# Editing an antibody against a small bacterial protein

The target is UPF0235 protein CMM34_02540, from a Rhodospirillaceae bacterium.

Target sequence: MKNRPFTPIRDGILLDVRATANSSRVGLFGIYVDDHSNRSLRIAVQAPATKGDANKAIIKQLSKICGVPPSRITLIVGGTSRNKHFQVVGDPIALTQAFNLAVSSEFAIAERVAE

The binder is an antibody Fv, a heavy chain (H:) paired with a light chain (L:), each numbered sequentially from its first residue.

Starting design: VH: EVQLQESGPGLAKPSQTLSLTCSVTGSSITRDTWNWIRKFPGNKLEYMGYIDDGASTYYNPSLKSQISITRDTSKNHYYLQLNSVTTEDTATYYCARIKNYRVYFDVWGTGTTVTVSS VL: DIVLTQSPASLPVSLGQRATISCRASKSLLFLDKYLLHWYQQKPGQPPKPLIYLAKNLESGVPARFSGSGSGTDFTLNIHPVEEEDAATYYCQHQYGYLATFGGGTKLEIK

Predicted starting complex, target first:
Amino acid sequence: MKNRPFTPIRDGILLDVRATANSSRVGLFGIYVDDHSNRSLRIAVQAPATKGDANKAIIKQLSKICGVPPSRITLIVGGTSRNKHFQVVGDPIALTQAFNLAVSSEFAIAERVAE
Amino acid sequence: EVQLQESGPGLAKPSQTLSLTCSVTGSSITRDTWNWIRKFPGNKLEYMGYIDDGASTYYNPSLKSQISITRDTSKNHYYLQLNSVTTEDTATYYCARIKNYRVYFDVWGTGTTVTVSS
Amino acid sequence: DIVLTQSPASLPVSLGQRATISCRASKSLLFLDKYLLHWYQQKPGQPPKPLIYLAKNLESGVPARFSGSGSGTDFTLNIHPVEEEDAATYYCQHQYGYLATFGGGTKLEIK
């Protein structure tokens, strides 16, 4: 069970994403909770789910959220899955705080039941 | 509704170990970050430390060798132990939560006062 | 370590007037586009409760007569109009990473 979609590691964080490709909306849309109570960031992109286009768009969104260049963000698992696992290289404290602030934005934050 | 309630001895003698309990209702302590904060006579607040959702701990360096924070998930309690207390440890002790993704203490207990005197 | 200096320590104010409480940080509290500065109210015999988070945002249920402002190292909590129930001690707080720090507190008293 993962209580948060991000885990500090020595050189950055591990980050879990639930992705939506071909979306009319773009950005972070809260927290996805699966049937095993694992939590992921809900990220939507306009790009299609073909030839890594969605993955590149997700990396660009993550780069904006945490303030590191896309080259520090690596897709580890889930290239063709909606459930994606990234590594972000950087200061673990700064990265964790950036994602906390993004999730805790001025909009109400609600955890979502699995789709 | 999440509620936090501290309990402790009220009175301790110098050199003793102080043990406090925070009883949590309305939320599981396996989520979020659970903190201890104390208020001295004169109303100054001091952050003491936390235990997080993964049971990792952090302690204020000013308290480092004296403090221990633990939890019992079956009782939904977390604890403060402060070794070798002095009269300078006389304070009201609060437990407080930082909800995941928040960056501030969103819920506090009512506090328990401990007087350290000989 | 960051030091937060509140002023004044004691603030007598008449009902209906404006109360202005200052918090000054020893260095900038900016992280990305947010200021990591929060305000709490504690009435006698009650737990502290959050009022303002990230310098300017009201916590749910806090009356609109409370407001926060500031940037960099200088932050202000304003209460206007002051009501009887606002008699309390007010604290600013900062946290980045692990350690939280608090201001010394401001006791608001109704004249």

Every structure and outcome below comes from a computer model that judges the modelled interface; nothing here was measured in a laboratory.

In the starting model, the heavy chain covers the target's N-terminal stretch. H:D53 forms a salt bridge with the target's R4, H:R31 forms one with E111, and H:Y101 lies across R4, P5, F6, I31 and V103. The light chain rests on a target helix, where L:F31, L:L32, L:K34, L:L36, L:L54, L:Y96 and L:Y98 pack against residues between I93 and L101. Each variant below is built on the best design so far, the incumbent.

1. What happens if a positive charge in the first heavy-chain binding loop, CDR-H1, becomes a neutral amide, through the edit H:R31N? The variant scores below the incumbent, which stays as it was. H:R31 forms a salt bridge with the target's E111, although it also sits near the like-charged R39. H:N31 eases that repulsion but only grazes N3. The likely cost is the lost charge pairing with E111.

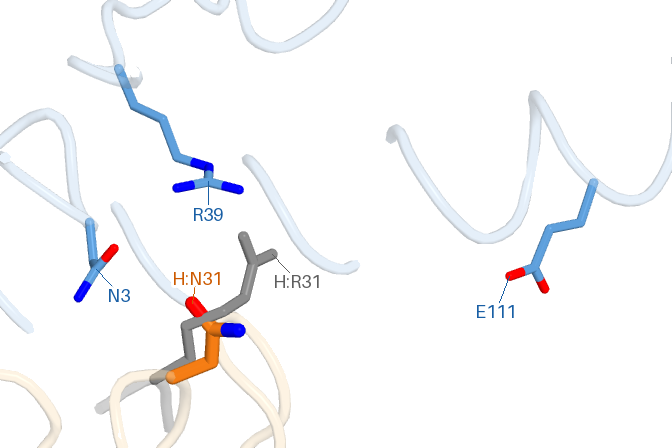
Close-up of H:R31N with the target's N3, R39 and E111, the old side chain in gray, the new one in orange and the target's residues in blue. Each close-up shows one of several predicted models, with close polar atoms joined by dashes; a bond that most other predictions lack is treated as absent in the text.

2. Can one variant swap an acid for a greasy side chain in CDR-H2, H:D53L, and a greasy one for a small polar one in CDR-L2, L:L54S? Together the edits are predicted to be strongly damaging, and neither is kept. H:D53 packs on N3 and pairs with R4, while L:L54 packs on the target's L101. The model places neither replacement with confidence. Leucine cannot offer R4 a negative charge, which may explain part of the drop, but the two effects can't be separated.

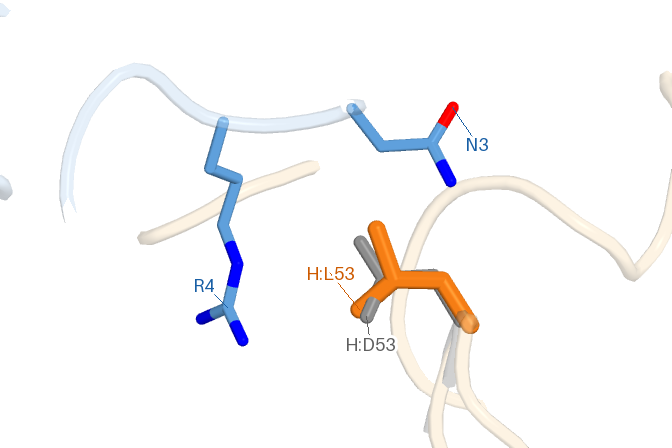
Close-up of H:D53L near the target's N3 and R4, with the variant laid onto the earlier design's pose.

3. How does the interface respond to a larger, aromatic side chain in CDR-H3, H:N100Y, combined with a slightly shorter one in CDR-L1, L:L32V? This variant scores far below the incumbent, so both edits are dropped. H:N100 packs on the target's R4 and L:L32 on A98; the new side chains have no reliable placement. Tyrosine's extra bulk is a plausible problem at position 100, though the pairing leaves the blame open.

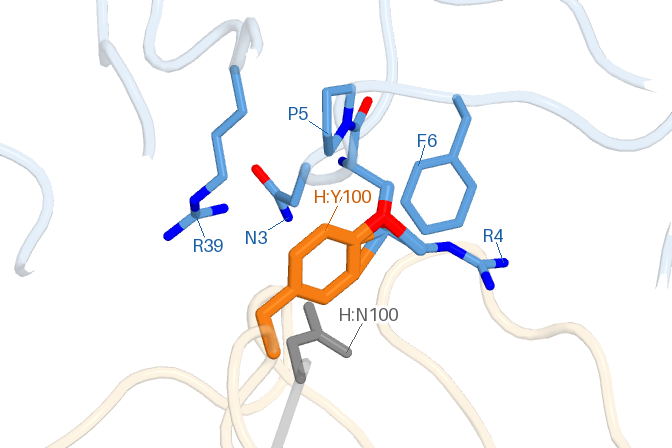
Close-up of H:N100Y with the target's N3, R4, P5, F6 and R39.

4. Does a tyrosine in CDR-L3 need its hydroxyl, or will the bare ring do, as in L:Y96F? The edit is predicted to be advantageous, and L:F96 joins the incumbent. The tyrosine packs on the target's I93 and Q97; the phenylalanine keeps both contacts and adds A94. A less polar ring probably suits this largely apolar patch of helix. Across the interface, H:D53 also gains a hydrogen bond to N3 in the model.

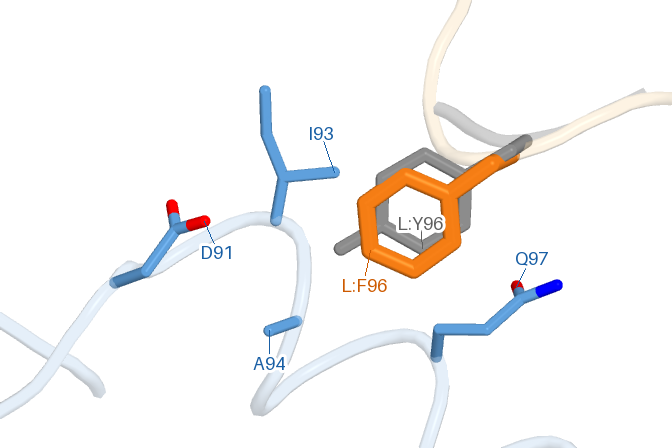
Close-up of L:Y96F with the target's D91, I93, A94 and Q97.

5. Would a bigger aromatic in CDR-H3, H:Y101W, work alongside a greasy replacement in CDR-L3, L:Q95L? The pair is predicted to be badly damaging, and the incumbent stands. H:Y101 uses its side chain to hydrogen-bond the backbone of N3 while packing on R4, P5, F6 and V103. H:W101 keeps that packing and extends it to I31 and S104, with a backbone hydrogen bond to S104, but the bond to N3 disappears and H:D53 no longer packs on N3. L:L95 merely brushes Q97, as the glutamine did. Losing the tyrosine's hydroxyl may matter more than the added surface.

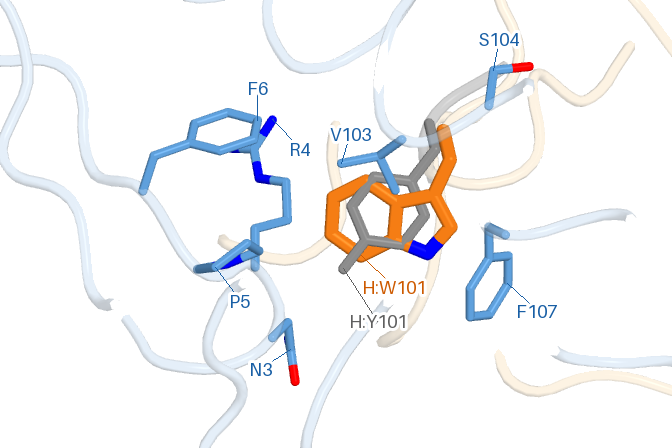
Close-up of H:Y101W with the target's N3, R4, P5, F6, V103, S104 and F107.

6. What if CDR-H1 takes a rigid proline, H:T30P, while CDR-L3 exchanges its smallest residue for a large aromatic, L:G97F? The result falls far below the incumbent, and both edits are discarded. H:T30 holds N3 through a backbone hydrogen bond, and L:G97 lies at the fringe of I93. Neither new residue is confidently positioned. Proline's stiff ring or phenylalanine's bulk could be at fault; this variant can't say which.

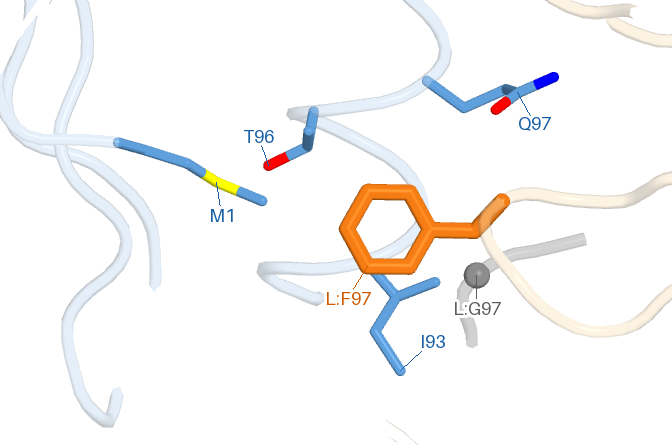
Close-up of L:G97F with the target's M1, I93, T96 and Q97.

7. Could two larger side chains, H:T30Y in CDR-H1 and H:G54M in CDR-H2, find room in the heavy chain? The variant scores above the incumbent, and both edits carry forward. H:Y30 retains the backbone hydrogen bond to N3. H:M54 packs on the target's T7, where the glycine had no steady contact, though H:D53 loses its hydrogen bond to N3. The extra reach of methionine may help, but the edits arrived together, so neither earns sole credit.

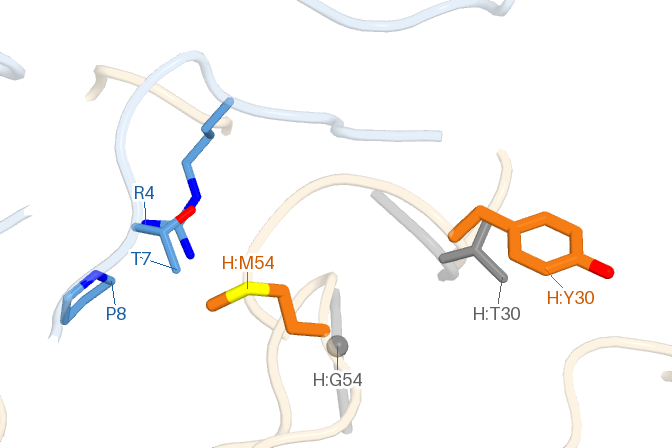
Close-up of H:T30Y and H:G54M with the target's R4, T7 and P8.

8. Is a smaller, more polar ring enough in CDR-H3, H:Y101H, when CDR-L3 also trades its aromatic for an aliphatic side chain, L:F96L? Prediction puts this variant far below the incumbent, which is unchanged. H:Y101 bonds to the backbone of N3 and packs on R4, P5, F6, I31, V103 and F107; L:F96 packs on I93, A94 and Q97. Both replacements lack a dependable pose. Each gives up a large aromatic ring, a reasonable but unseparated explanation.

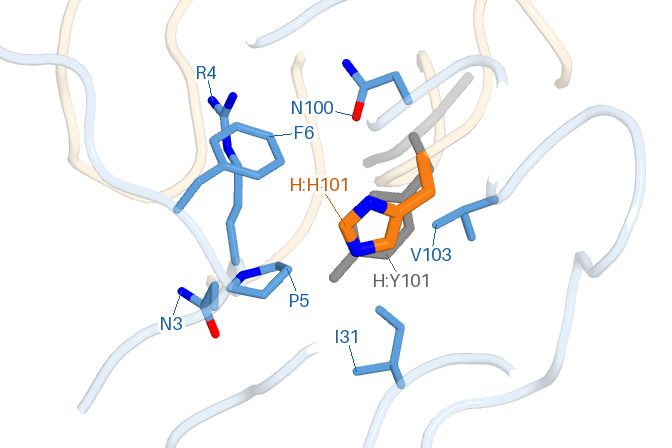
Close-up of H:Y101H with the target's N3, R4, P5, F6, I31, N100 and V103.

9. How well does the light chain accept two tyrosines, L:F31Y in CDR-L1 and L:L54Y in CDR-L2? Poorly, by a wide margin: the pair is predicted to be damaging and goes no further. L:F31 packs on the target's A94, Q97, A98 and L101, and L:L54 on L101. The model is unsure where either tyrosine goes. Added hydroxyls may sit badly against this mostly apolar surface, though either edit could be responsible.

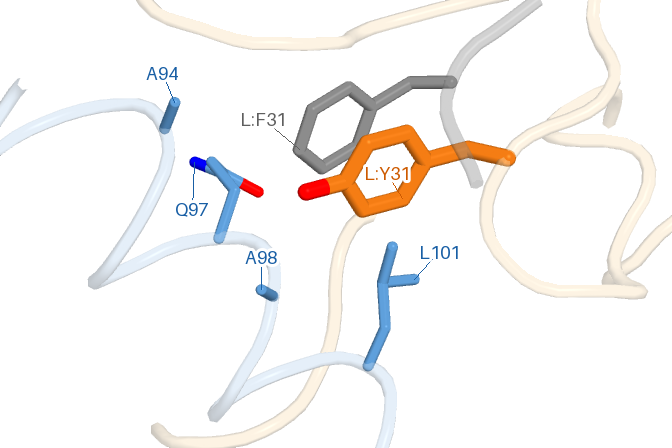
Close-up of L:F31Y with the target's A94, Q97, A98 and L101.

10. Can an aliphatic side chain replace the glycine in CDR-L3, through L:G97L alone? It scores far below the incumbent, so the glycine remains. Yet L:L97 packs on the target's I93, where the glycine only skims I93 and Q97. The contacts therefore don't explain the fall; perhaps the loop has little tolerance for bulk here.

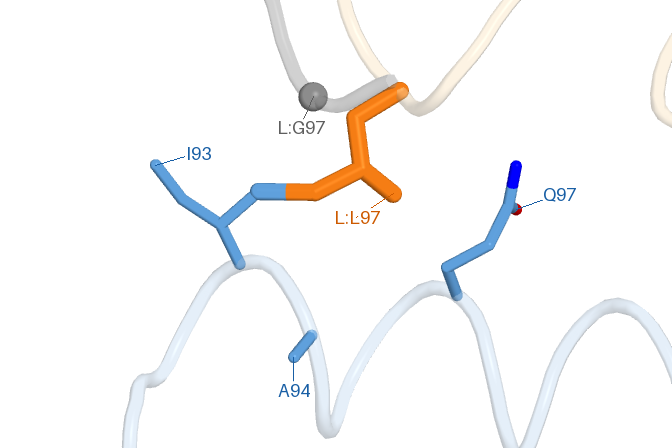
Close-up of L:G97L with the target's I93, A94 and Q97.

11. What does the heavy chain make of a new acid in CDR-H1, H:T33D, together with a side chain pared away in CDR-H3, H:N100G? The combination is predicted to be severely damaging, and neither edit stays. H:D33 does gain a salt bridge with the target's R4, where the threonine had no steady contact. H:G100, however, hardly meets R4, on which the asparagine packs. Losing that side chain may outweigh the new charge pairing, but the edits weren't tested apart.

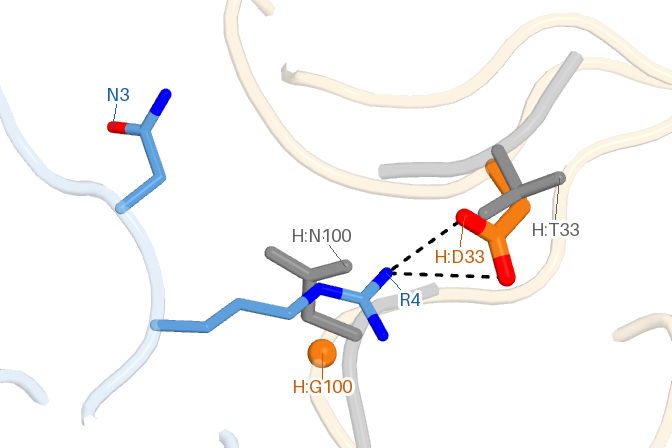
Close-up of H:T33D and H:N100G with the target's N3 and R4.

12. Will histidine stand in for the acid in CDR-H2, with H:D53H as the only edit? The variant scores below the incumbent, and H:D53 is retained. H:H53 still packs on N3 and R4, but the salt bridge with R4 is gone. Because the packing survives, the missing negative charge is the likeliest reason.

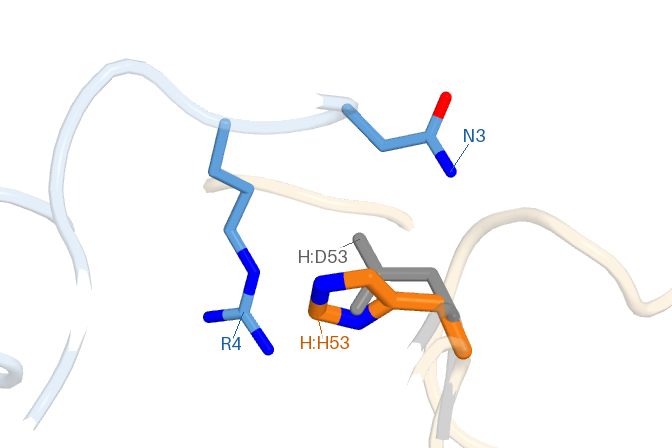
Close-up of H:D53H with the target's N3 and R4.

13. Can one positive charge replace another in CDR-H3, H:R102K, while an aromatic gives way to a charged side chain in CDR-L3, L:Y98R? The pair is predicted to be advantageous, and both edits enter the incumbent. H:K102 touches the target no more steadily than the arginine did, and L:R98 has only a marginal contact with I93, where the tyrosine packed. Elsewhere, H:R31 regains its salt bridge with E111, while H:Y101 stops packing on R4. These mixed changes don't settle the cause, or which edit helps.

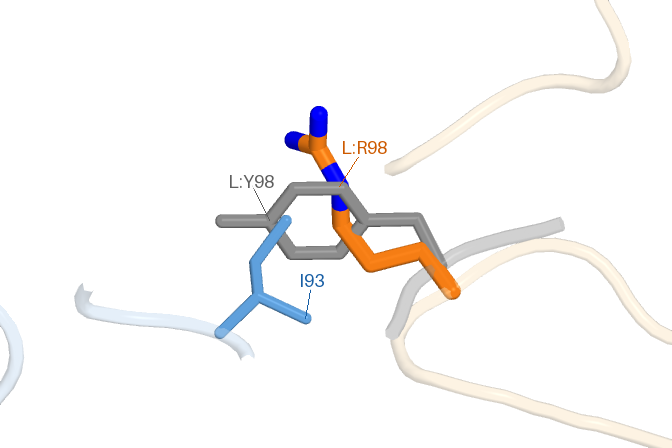
Close-up of L:Y98R with the target's I93.

14. What follows when CDR-L1 takes on an acid and a small polar residue, L:F31D with L:L36T? The variant lands far below the incumbent, and both edits are rejected. L:F31 packs on A94, Q97, A98 and L101, and L:L36 on L101; neither substitute is placed confidently. Putting charge and polarity where greasy side chains pack is a likely cause, with the share of each edit unknown.

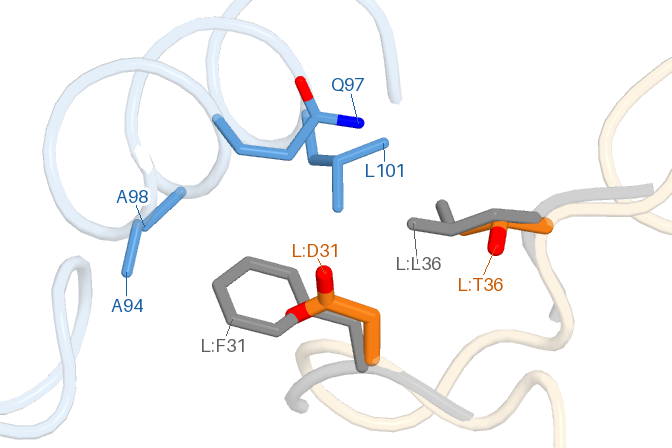
Close-up of L:F31D and L:L36T with the target's A94, Q97, A98 and L101, with the variant laid onto the earlier design's pose.

The overall best is therefore the variant from paragraph 13, which carries H:T30Y, H:G54M, H:R102K, L:Y96F and L:Y98R. It is predicted to be far better than the starting design.

Final design: VH: EVQLQESGPGLAKPSQTLSLTCSVTGSSIYRDTWNWIRKFPGNKLEYMGYIDDMASTYYNPSLKSQISITRDTSKNHYYLQLNSVTTEDTATYYCARIKNYKVYFDVWGTGTTVTVSS VL: DIVLTQSPASLPVSLGQRATISCRASKSLLFLDKYLLHWYQQKPGQPPKPLIYLAKNLESGVPARFSGSGSGTDFTLNIHPVEEEDAATYYCQHQFGRLATFGGGTKLEIK

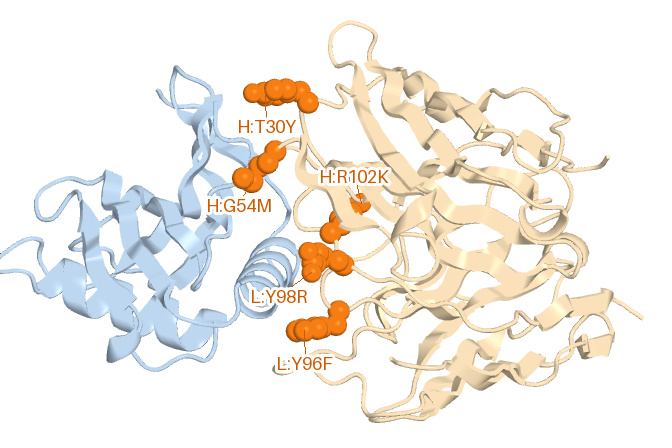
The whole final complex, with the target in pale blue, the binder in pale orange and the side chains that differ from the start as orange spheres.

What does this target want from a binder? Around its N-terminal stretch, the predictions favor charge and a well-fitted aromatic. An acid at H:53 answers R4, and a positive charge at H:31 answers E111. Tyrosine at H:101 outperforms the tryptophan and histidine variants, though both came with second edits. Asparagine at H:100 is the safest choice seen, since larger and smaller replacements both appeared in failing pairs. Tyrosine at H:30 and methionine at H:54 are favored as a pair.

Against the helix, the predictions favor greasy side chains: phenylalanine at L:96 and, with less certainty, phenylalanine at L:31 and leucine at L:32, L:36 and L:54. Avoid bulk at L:97, where leucine alone is costly. L:98 can give up its aromatic, at least alongside H:R102K. Above all, a new contact is no guarantee of a better prediction: L:G97L gains one and still falls far behind.